Minibinder against a flavin reductase family protein: a mutation-by-mutation walkthrough

The target is a flavin reductase family protein from Pseudonocardiaceae.

Target sequence: MDADTFRHAMAQLAAPLTVLTCYGPSGEPIGLTVNAVCSVSASPPLVAVCLNRSNYSHDMVVAARRVCLHVLEPGQEGLAFHFAKPIDRFAGVSVLHGDAPELGDVRLRILCTPDGVRDGGDHTILLGRVVSVVSPEEGDGGGLVWHRRGPVDARRSA

Starting binder sequence: GPYDFKGSTEKSRAELKSALRRAPRLKKAFLAFLKENPSPTREDVDAFLDEYVKENPAEMIDGSQD

Every structure and every verdict on binding below was computed by structure prediction; nothing was measured at the bench.

1. The first step combined L16M in helix 1 with P57S in helix 4. Bearing both substitutions, the binder was predicted to bind the target with about unchanged strength, so the incumbent stayed as it was. L16 had only brushed the target's P86 and I87; M16 rested more firmly on P86. S57 kept the contact P57 had made with the target's F81. Elsewhere, binder E15 lost P86 and its salt bridge with the target's R89, and L49 lost K85. My inference is that methionine could stand in for leucine because both are greasy and similar in size.

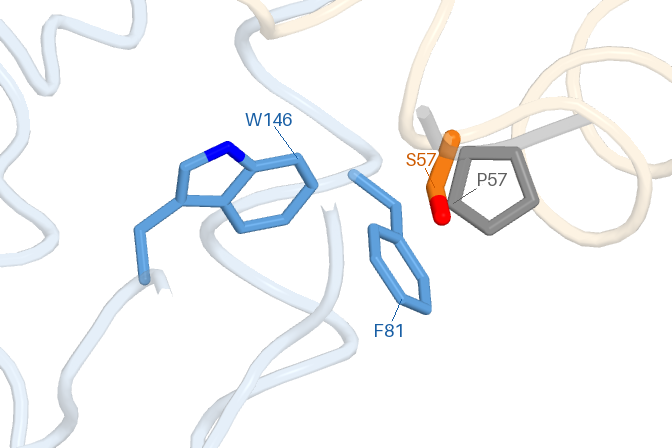
P57S, with the old side chain in gray, the new one in orange and the target's F81 and W146 in blue. Throughout, dashed lines are the polar contacts of just the one model drawn; only those that persist from model to model count as bonds in the text.

2. Next came S12F in helix 1 together with I61F in helix 4. Swap in both and the binder ends up, by prediction, a weaker binder, so neither was kept. S12 had grazed the target's I87, and F12 sat squarely against it. I61 had touched T33, F81 and W146; F61 reached those plus L17, N35 and A84. Yet in helix 1, A14 lost the target's Y56, while E15 lost P86 and its salt bridge with R89. Perhaps the bulk of the two rings cost more than their new contacts returned, but the pair can't be separated here.

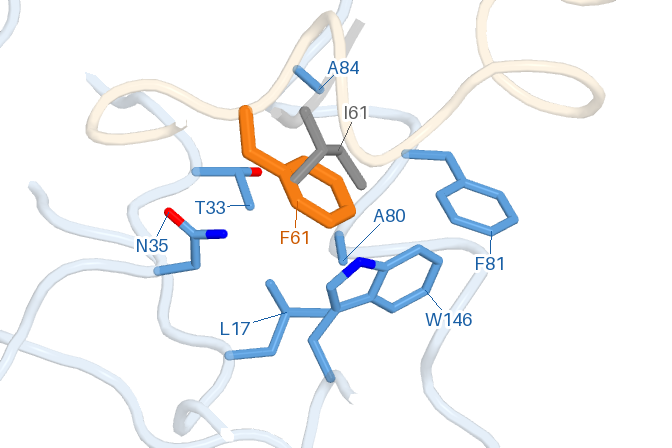
I61F beside the target's L17, T33, N35, A80, F81, A84 and W146.

3. This step paired K11R in helix 1 with L49F in helix 3. Predicted binding of the target after K11R and L49F remained comparable, and the incumbent was retained. R11 still lay against the target's Y56, as K11 had, and added a salt bridge with the target's E28. F49 touched the same three target residues as L49: K85, P86 and I87. Nearby, L16 gained P86 while V53 lost K85. A likely reason for the tie is that each replacement kept its predecessor's character, positive at 11 and greasy at 49.

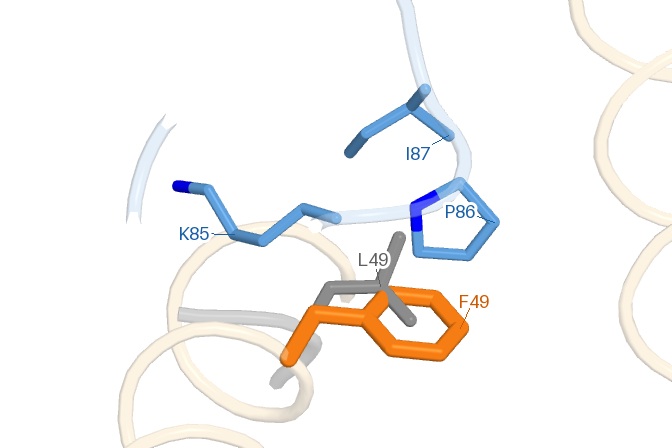
L49F beside the target's K85, P86 and I87.

4. V53Y changed a single residue in helix 3. The variant was compared with the incumbent, and its predicted binding was judged worse, so V53 stayed. V53 had nestled against the target's F81 and K85; Y53 touched K85 and P86 instead, and the whole binder shifted its pose. P57 and I61 both lost F81 as well, although M60 picked up F81 and A84. Tyrosine is much larger than valine, and my inference is that its bulk didn't suit this spot.

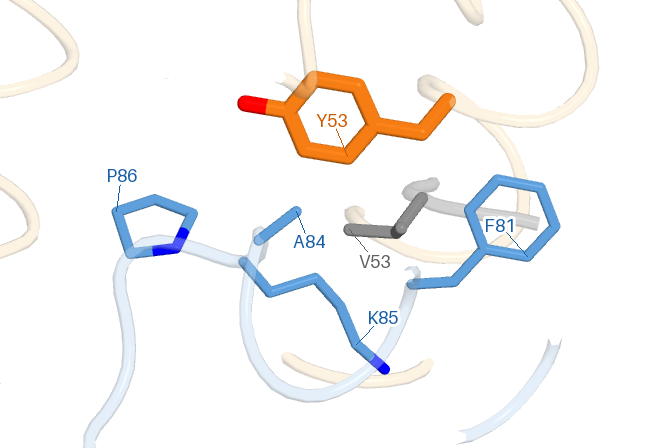
V53Y beside the target's F81, A84, K85 and P86.

5. Here D50S in helix 3 was combined with Q65L in the loop near the end of the chain. In our computational screen, the pair was predicted to strengthen binding, and both mutations were carried forward into a new incumbent. The contacts don't explain this. D50 had formed a salt bridge with the target's K85, whereas S50 merely grazed that lysine. Q65 had skimmed the target's N35, A36 and H123, and L65 kept only a light touch on H123. On paper the design gave up contacts, and nothing in this step says which mutation helped.

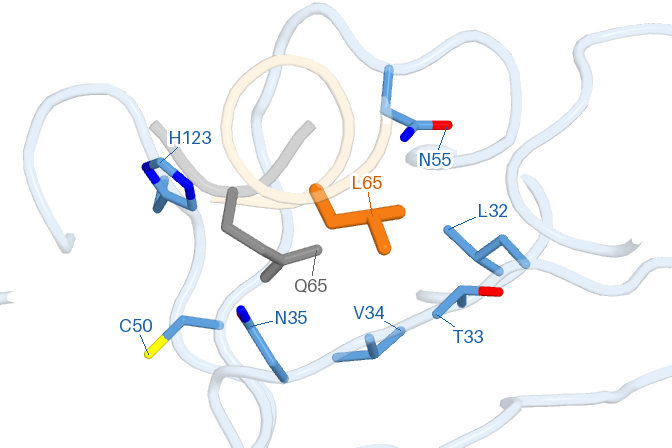
Q65L beside the target's L32, T33, V34, N35, C50, N55 and H123.

6. Two helix 1 alanines changed together: A14F and A19T. If I had to sum up their predicted effect on binding in a word, it'd be worse, and both alanines remained. The listed contacts hardly moved: F14 still met the target's Y56, as A14 had, and T19 still met P86, as A19 had. So the contacts don't account for the drop. Both new side chains are larger than alanine, and crowding is a possible reason, but the step can't show which of the two did the harm.

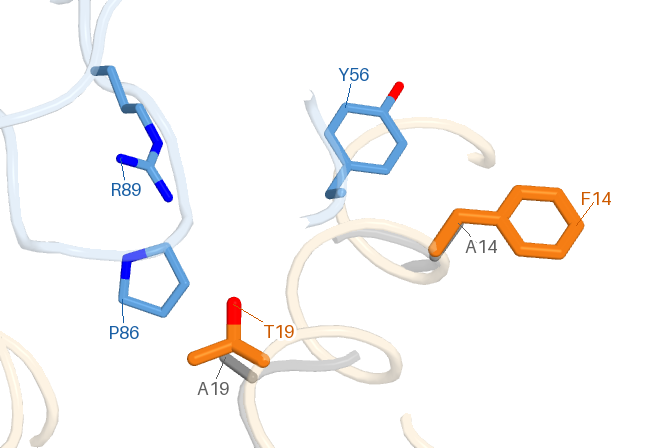
A14F and A19T beside the target's Y56, P86 and R89.

7. G63A altered the loop after helix 4. Bearing the substitution, the binder was predicted to bind the target about as strongly as before, so the incumbent still had G63. That glycine had lightly touched the target's N52. In the variant, the backbone of A63 formed an H-bond to the target's N35 instead. Alanine adds only a small, uncharged group to glycine, which may be why so little changed; the new H-bond brought no predicted gain.

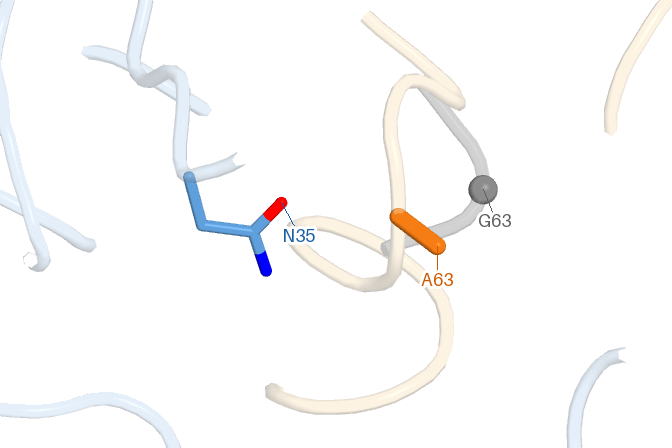
G63A beside the target's N35, with the old binder laid onto the new pose.

8. R22N was another single mutation, towards the end of helix 1. Swap it in and the binder ends up, as modelled, binding much like the incumbent, which kept R22. The arginine had rested against the target's S54. The shorter N22 used its side chain to form an H-bond to the backbone of that same serine. One modest contact replaced another, which probably explains the tie. The arginine's positive charge had no listed partner on the target, so losing it broke no salt bridge.

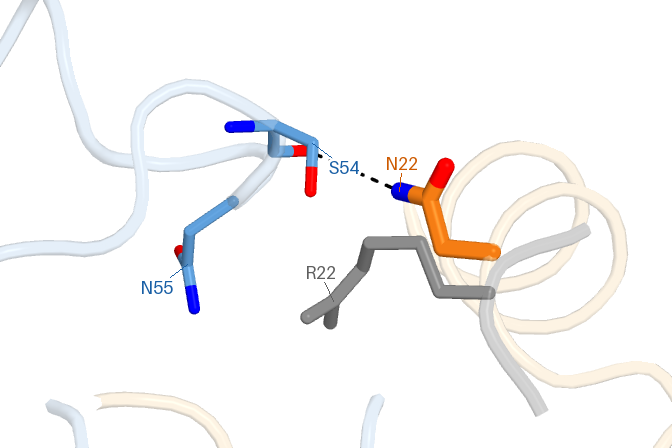
R22N beside the target's S54 and N55.

9. L16K returned to position 16 in helix 1, this time alone. Predicted binding of the target deteriorated by a large margin, and L16 stayed. The leucine had lightly touched the target's P86 and I87; K16 kept only a slight contact with P86. E15 also lost its salt bridge with R89, though S50 gained an H-bond to K85. The best inference is that a charged side chain is out of place beside this greasy pair. The lost salt bridge seems a weaker explanation, since step 1 lost it too and came out level.

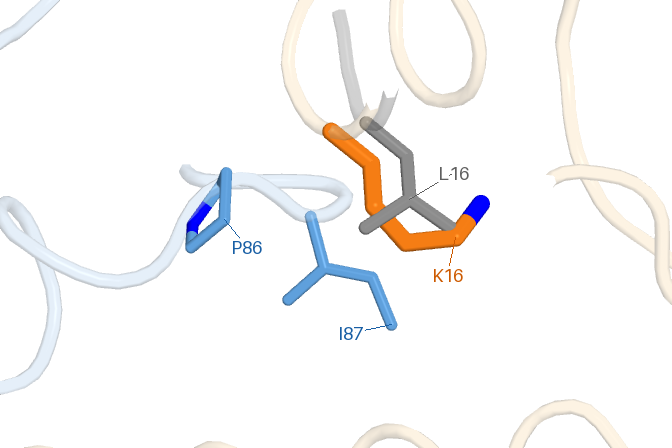
L16K beside the target's P86 and I87.

10. A58L enlarged a small residue in helix 4. The variant was compared with the incumbent, and its computed binding was judged worse, so A58 was kept. A58 had sat against the target's R149; L58 left that arginine and leaned on W146. There were gains elsewhere: binder R25 formed a salt bridge with the target's D4, and I61 reached L17. Those extra contacts make the result harder to read. Leucine's larger size may simply fit poorly here, but the contacts alone don't prove it.

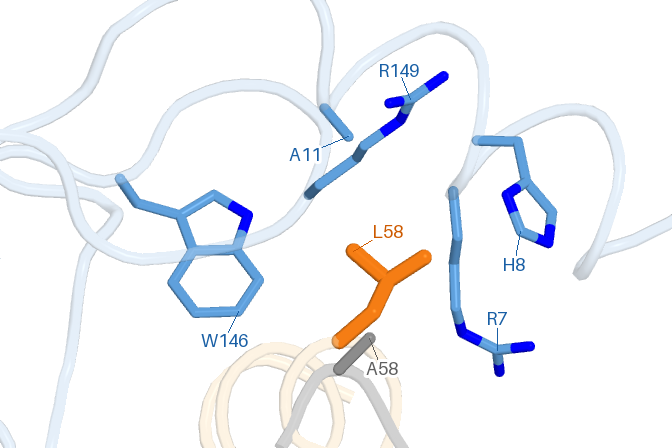
A58L beside the target's R7, H8, A11, W146 and R149.

11. S18K in helix 1 came with S50D in helix 3, the latter restoring the starting residue at position 50. In our computational screen, this pair was predicted to weaken binding, and the incumbent kept both serines. K18 touched the target's S54 as well as Y56, where S18 had touched only Y56. D50 regained its salt bridge with K85. More contacts, then, but a poorer prediction, and the contacts don't say why. The drop fits with S50 being the better choice, yet S18K could equally be to blame.

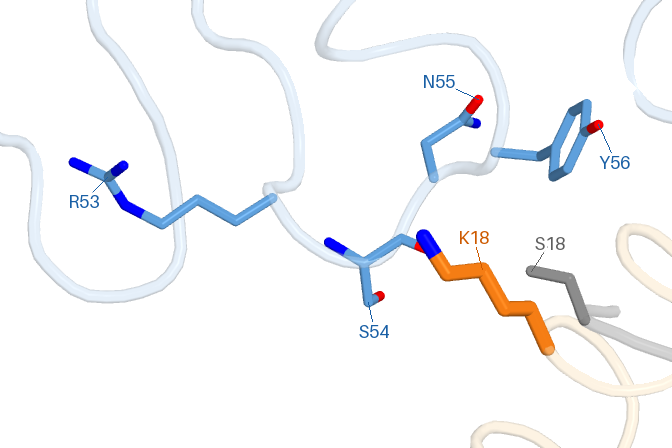
S18K beside the target's R53, S54, N55 and Y56.

12. D46N swapped an acid for its neutral counterpart in helix 3. If I had to sum up its predicted effect in a word, it'd be better, and N46 joined the incumbent. D46 had held a salt bridge with the target's K85 but also sat close to D88, another negative charge. N46 formed H-bonds to both K85 and D88 and rested against I87 and D88. The likely reason is relief of that repulsion: asparagine has no charge to clash with D88, yet can still H-bond.

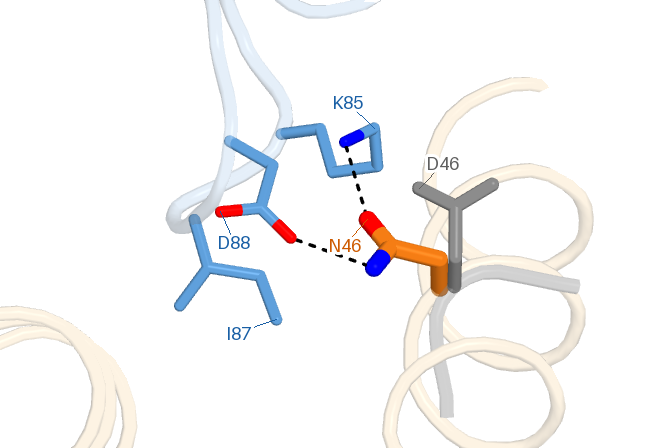
D46N beside the target's K85, I87 and D88.

13. E15Y in helix 1 was tried with N46D, which undid the previous change. Bearing both substitutions, the binder was predicted to bind the target less strongly, so E15 and N46 stayed. E15 had touched Y56, P86 and I87 and paired with R89. Y15 kept Y56 and gained an H-bond to the target's S57, but lost the other three. D46 regained its salt bridge with K85 and was again close to D88. Charge offers a plausible reason at both positions, with a salt bridge lost at one and repulsion restored at the other, though their shares can't be divided.

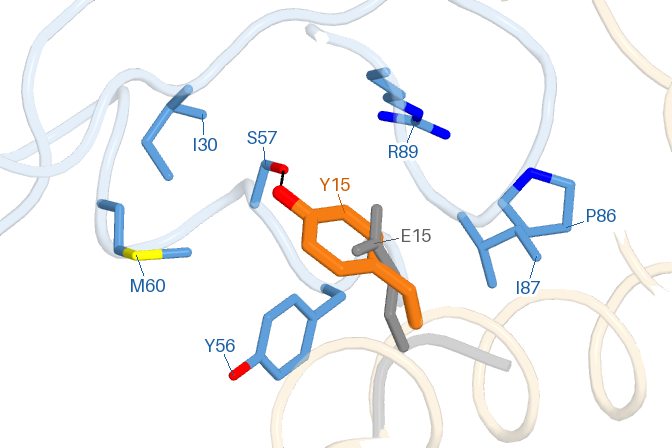
E15Y beside the target's I30, Y56, S57, M60, P86, I87 and R89.

14. S12N was a single mutation near the start of helix 1. Swap it in and the binder ends up, by prediction, a stronger binder, and N12 was carried forward. S12 had rested against the target's I87. N12 kept that contact and added an H-bond to D88. That extra H-bond, from a neutral side chain that reaches further than serine, is the likeliest reason for the gain.

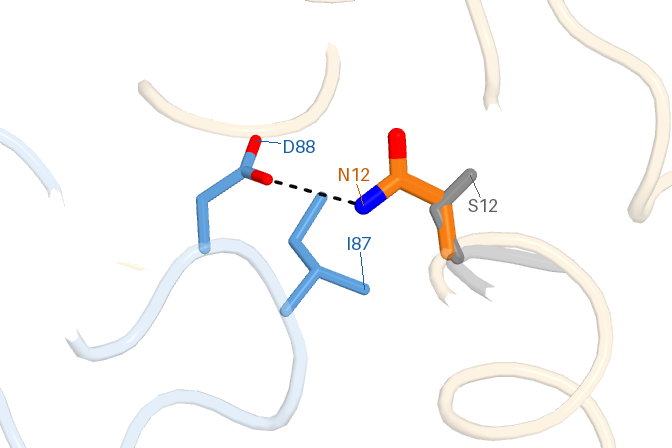
S12N beside the target's I87 and D88.

15. L49Y revisited position 49 in helix 3. Predicted binding of the target deteriorated, so L49 remained. The leucine had touched K85, P86 and I87; Y49 held only P86. L16 gained P86 and I87, but E15 lost P86 and its salt bridge with R89, and A19 lost P86. Phenylalanine had kept all three contacts here and come out level, albeit alongside K11R. That suggests tyrosine's polar hydroxyl, rather than its ring, is what this greasy spot tolerates poorly.

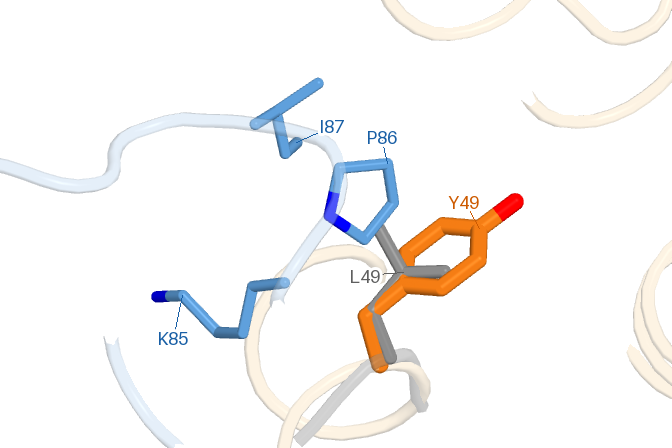
L49Y beside the target's K85, P86 and I87.

16. S50E in helix 3 was joined by A58F in helix 4. The double variant was compared with the incumbent, and its predicted binding was judged worse; S50 and A58 stayed. E50 rested against K85, which S50 had only grazed. F58 kept A58's contact with R149 and added the target's R7, A11 and W146. Again, more contacts didn't mean a better prediction. Too much bulk at 58 would fit this result and that of A58L, but S50E may share the blame.

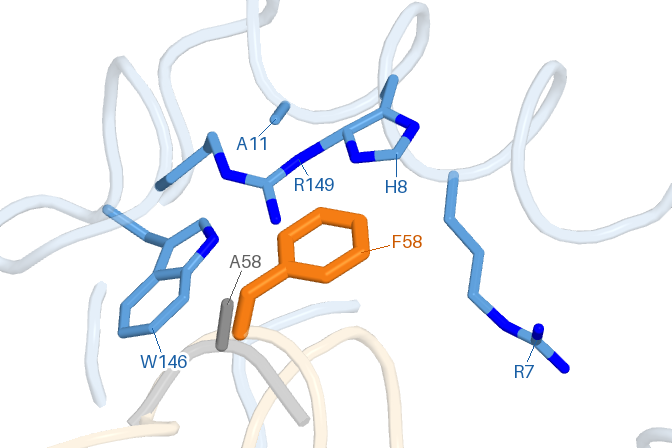
A58F beside the target's R7, H8, A11, W146 and R149.

17. D66Y changed the binder's last residue. In our computational screen, it was predicted to leave binding about unchanged, so the incumbent kept D66. The aspartate had no lasting contact with the target, while Y66 lay against R7. A58 also touched W146, and S64 formed an H-bond to N35. The contacts don't explain why these additions brought no predicted benefit.

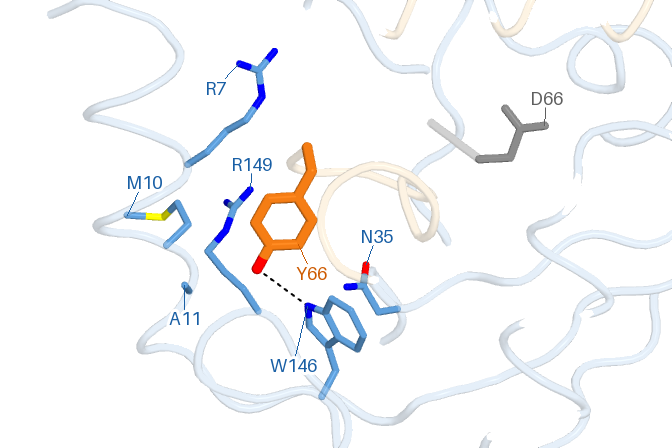
D66Y beside the target's R7, M10, A11, N35, W146 and R149, with the old binder laid onto the new pose.

The overall best is therefore the incumbent from step 14, which carries S12N, D46N, D50S and Q65L. It is predicted to bind far more strongly than the starting design.

Final binder sequence: GPYDFKGSTEKNRAELKSALRRAPRLKKAFLAFLKENPSPTREDVNAFLSEYVKENPAEMIDGSLD

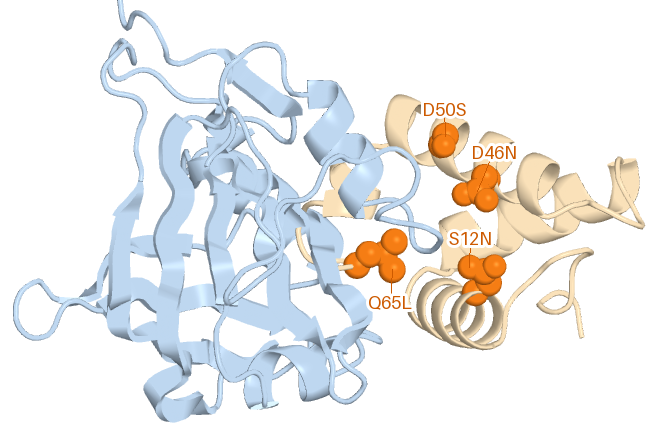
The whole final complex, with the target in pale blue, the binder in pale orange and the side chains that differ from the start as orange spheres.

So what does this target want from a binder? Around its D88, the predictions favor neutral side chains that can H-bond. N12 and N46 both do this, and each was an improvement on its own. An acid at 46 is best avoided. R42, never varied, also forms a salt bridge with D88 in the final model.

The target's P86 and I87 want greasy neighbors. Leucine suits position 16, where methionine looked tolerable in a paired step and lysine was badly unfavorable. Leucine also suits 49, where phenylalanine held level in a pair but tyrosine alone did not.

Near the target's F81, K85 and R149, size matters. The predictions favor valine over tyrosine at 53 and alanine over leucine at 58; phenylalanine at 58 also fared badly, though in company. I61 spans F81 and W146, and its one replacement, phenylalanine, came in a losing pair.

Other lessons are softer. E15, which pairs with R89, looks worth keeping, as do A14, A19 and S18 along helix 1, but each was tested only in combination. Serine at 50 appeared in a winning pair, and both acids tried there since were in losing ones, so avoiding a negative charge is reasonable but unproven. Positions 22, 63 and 66 seem forgiving of the single changes tried. Finally, don't simply count contacts: several variants gained them and were still predicted to bind less well.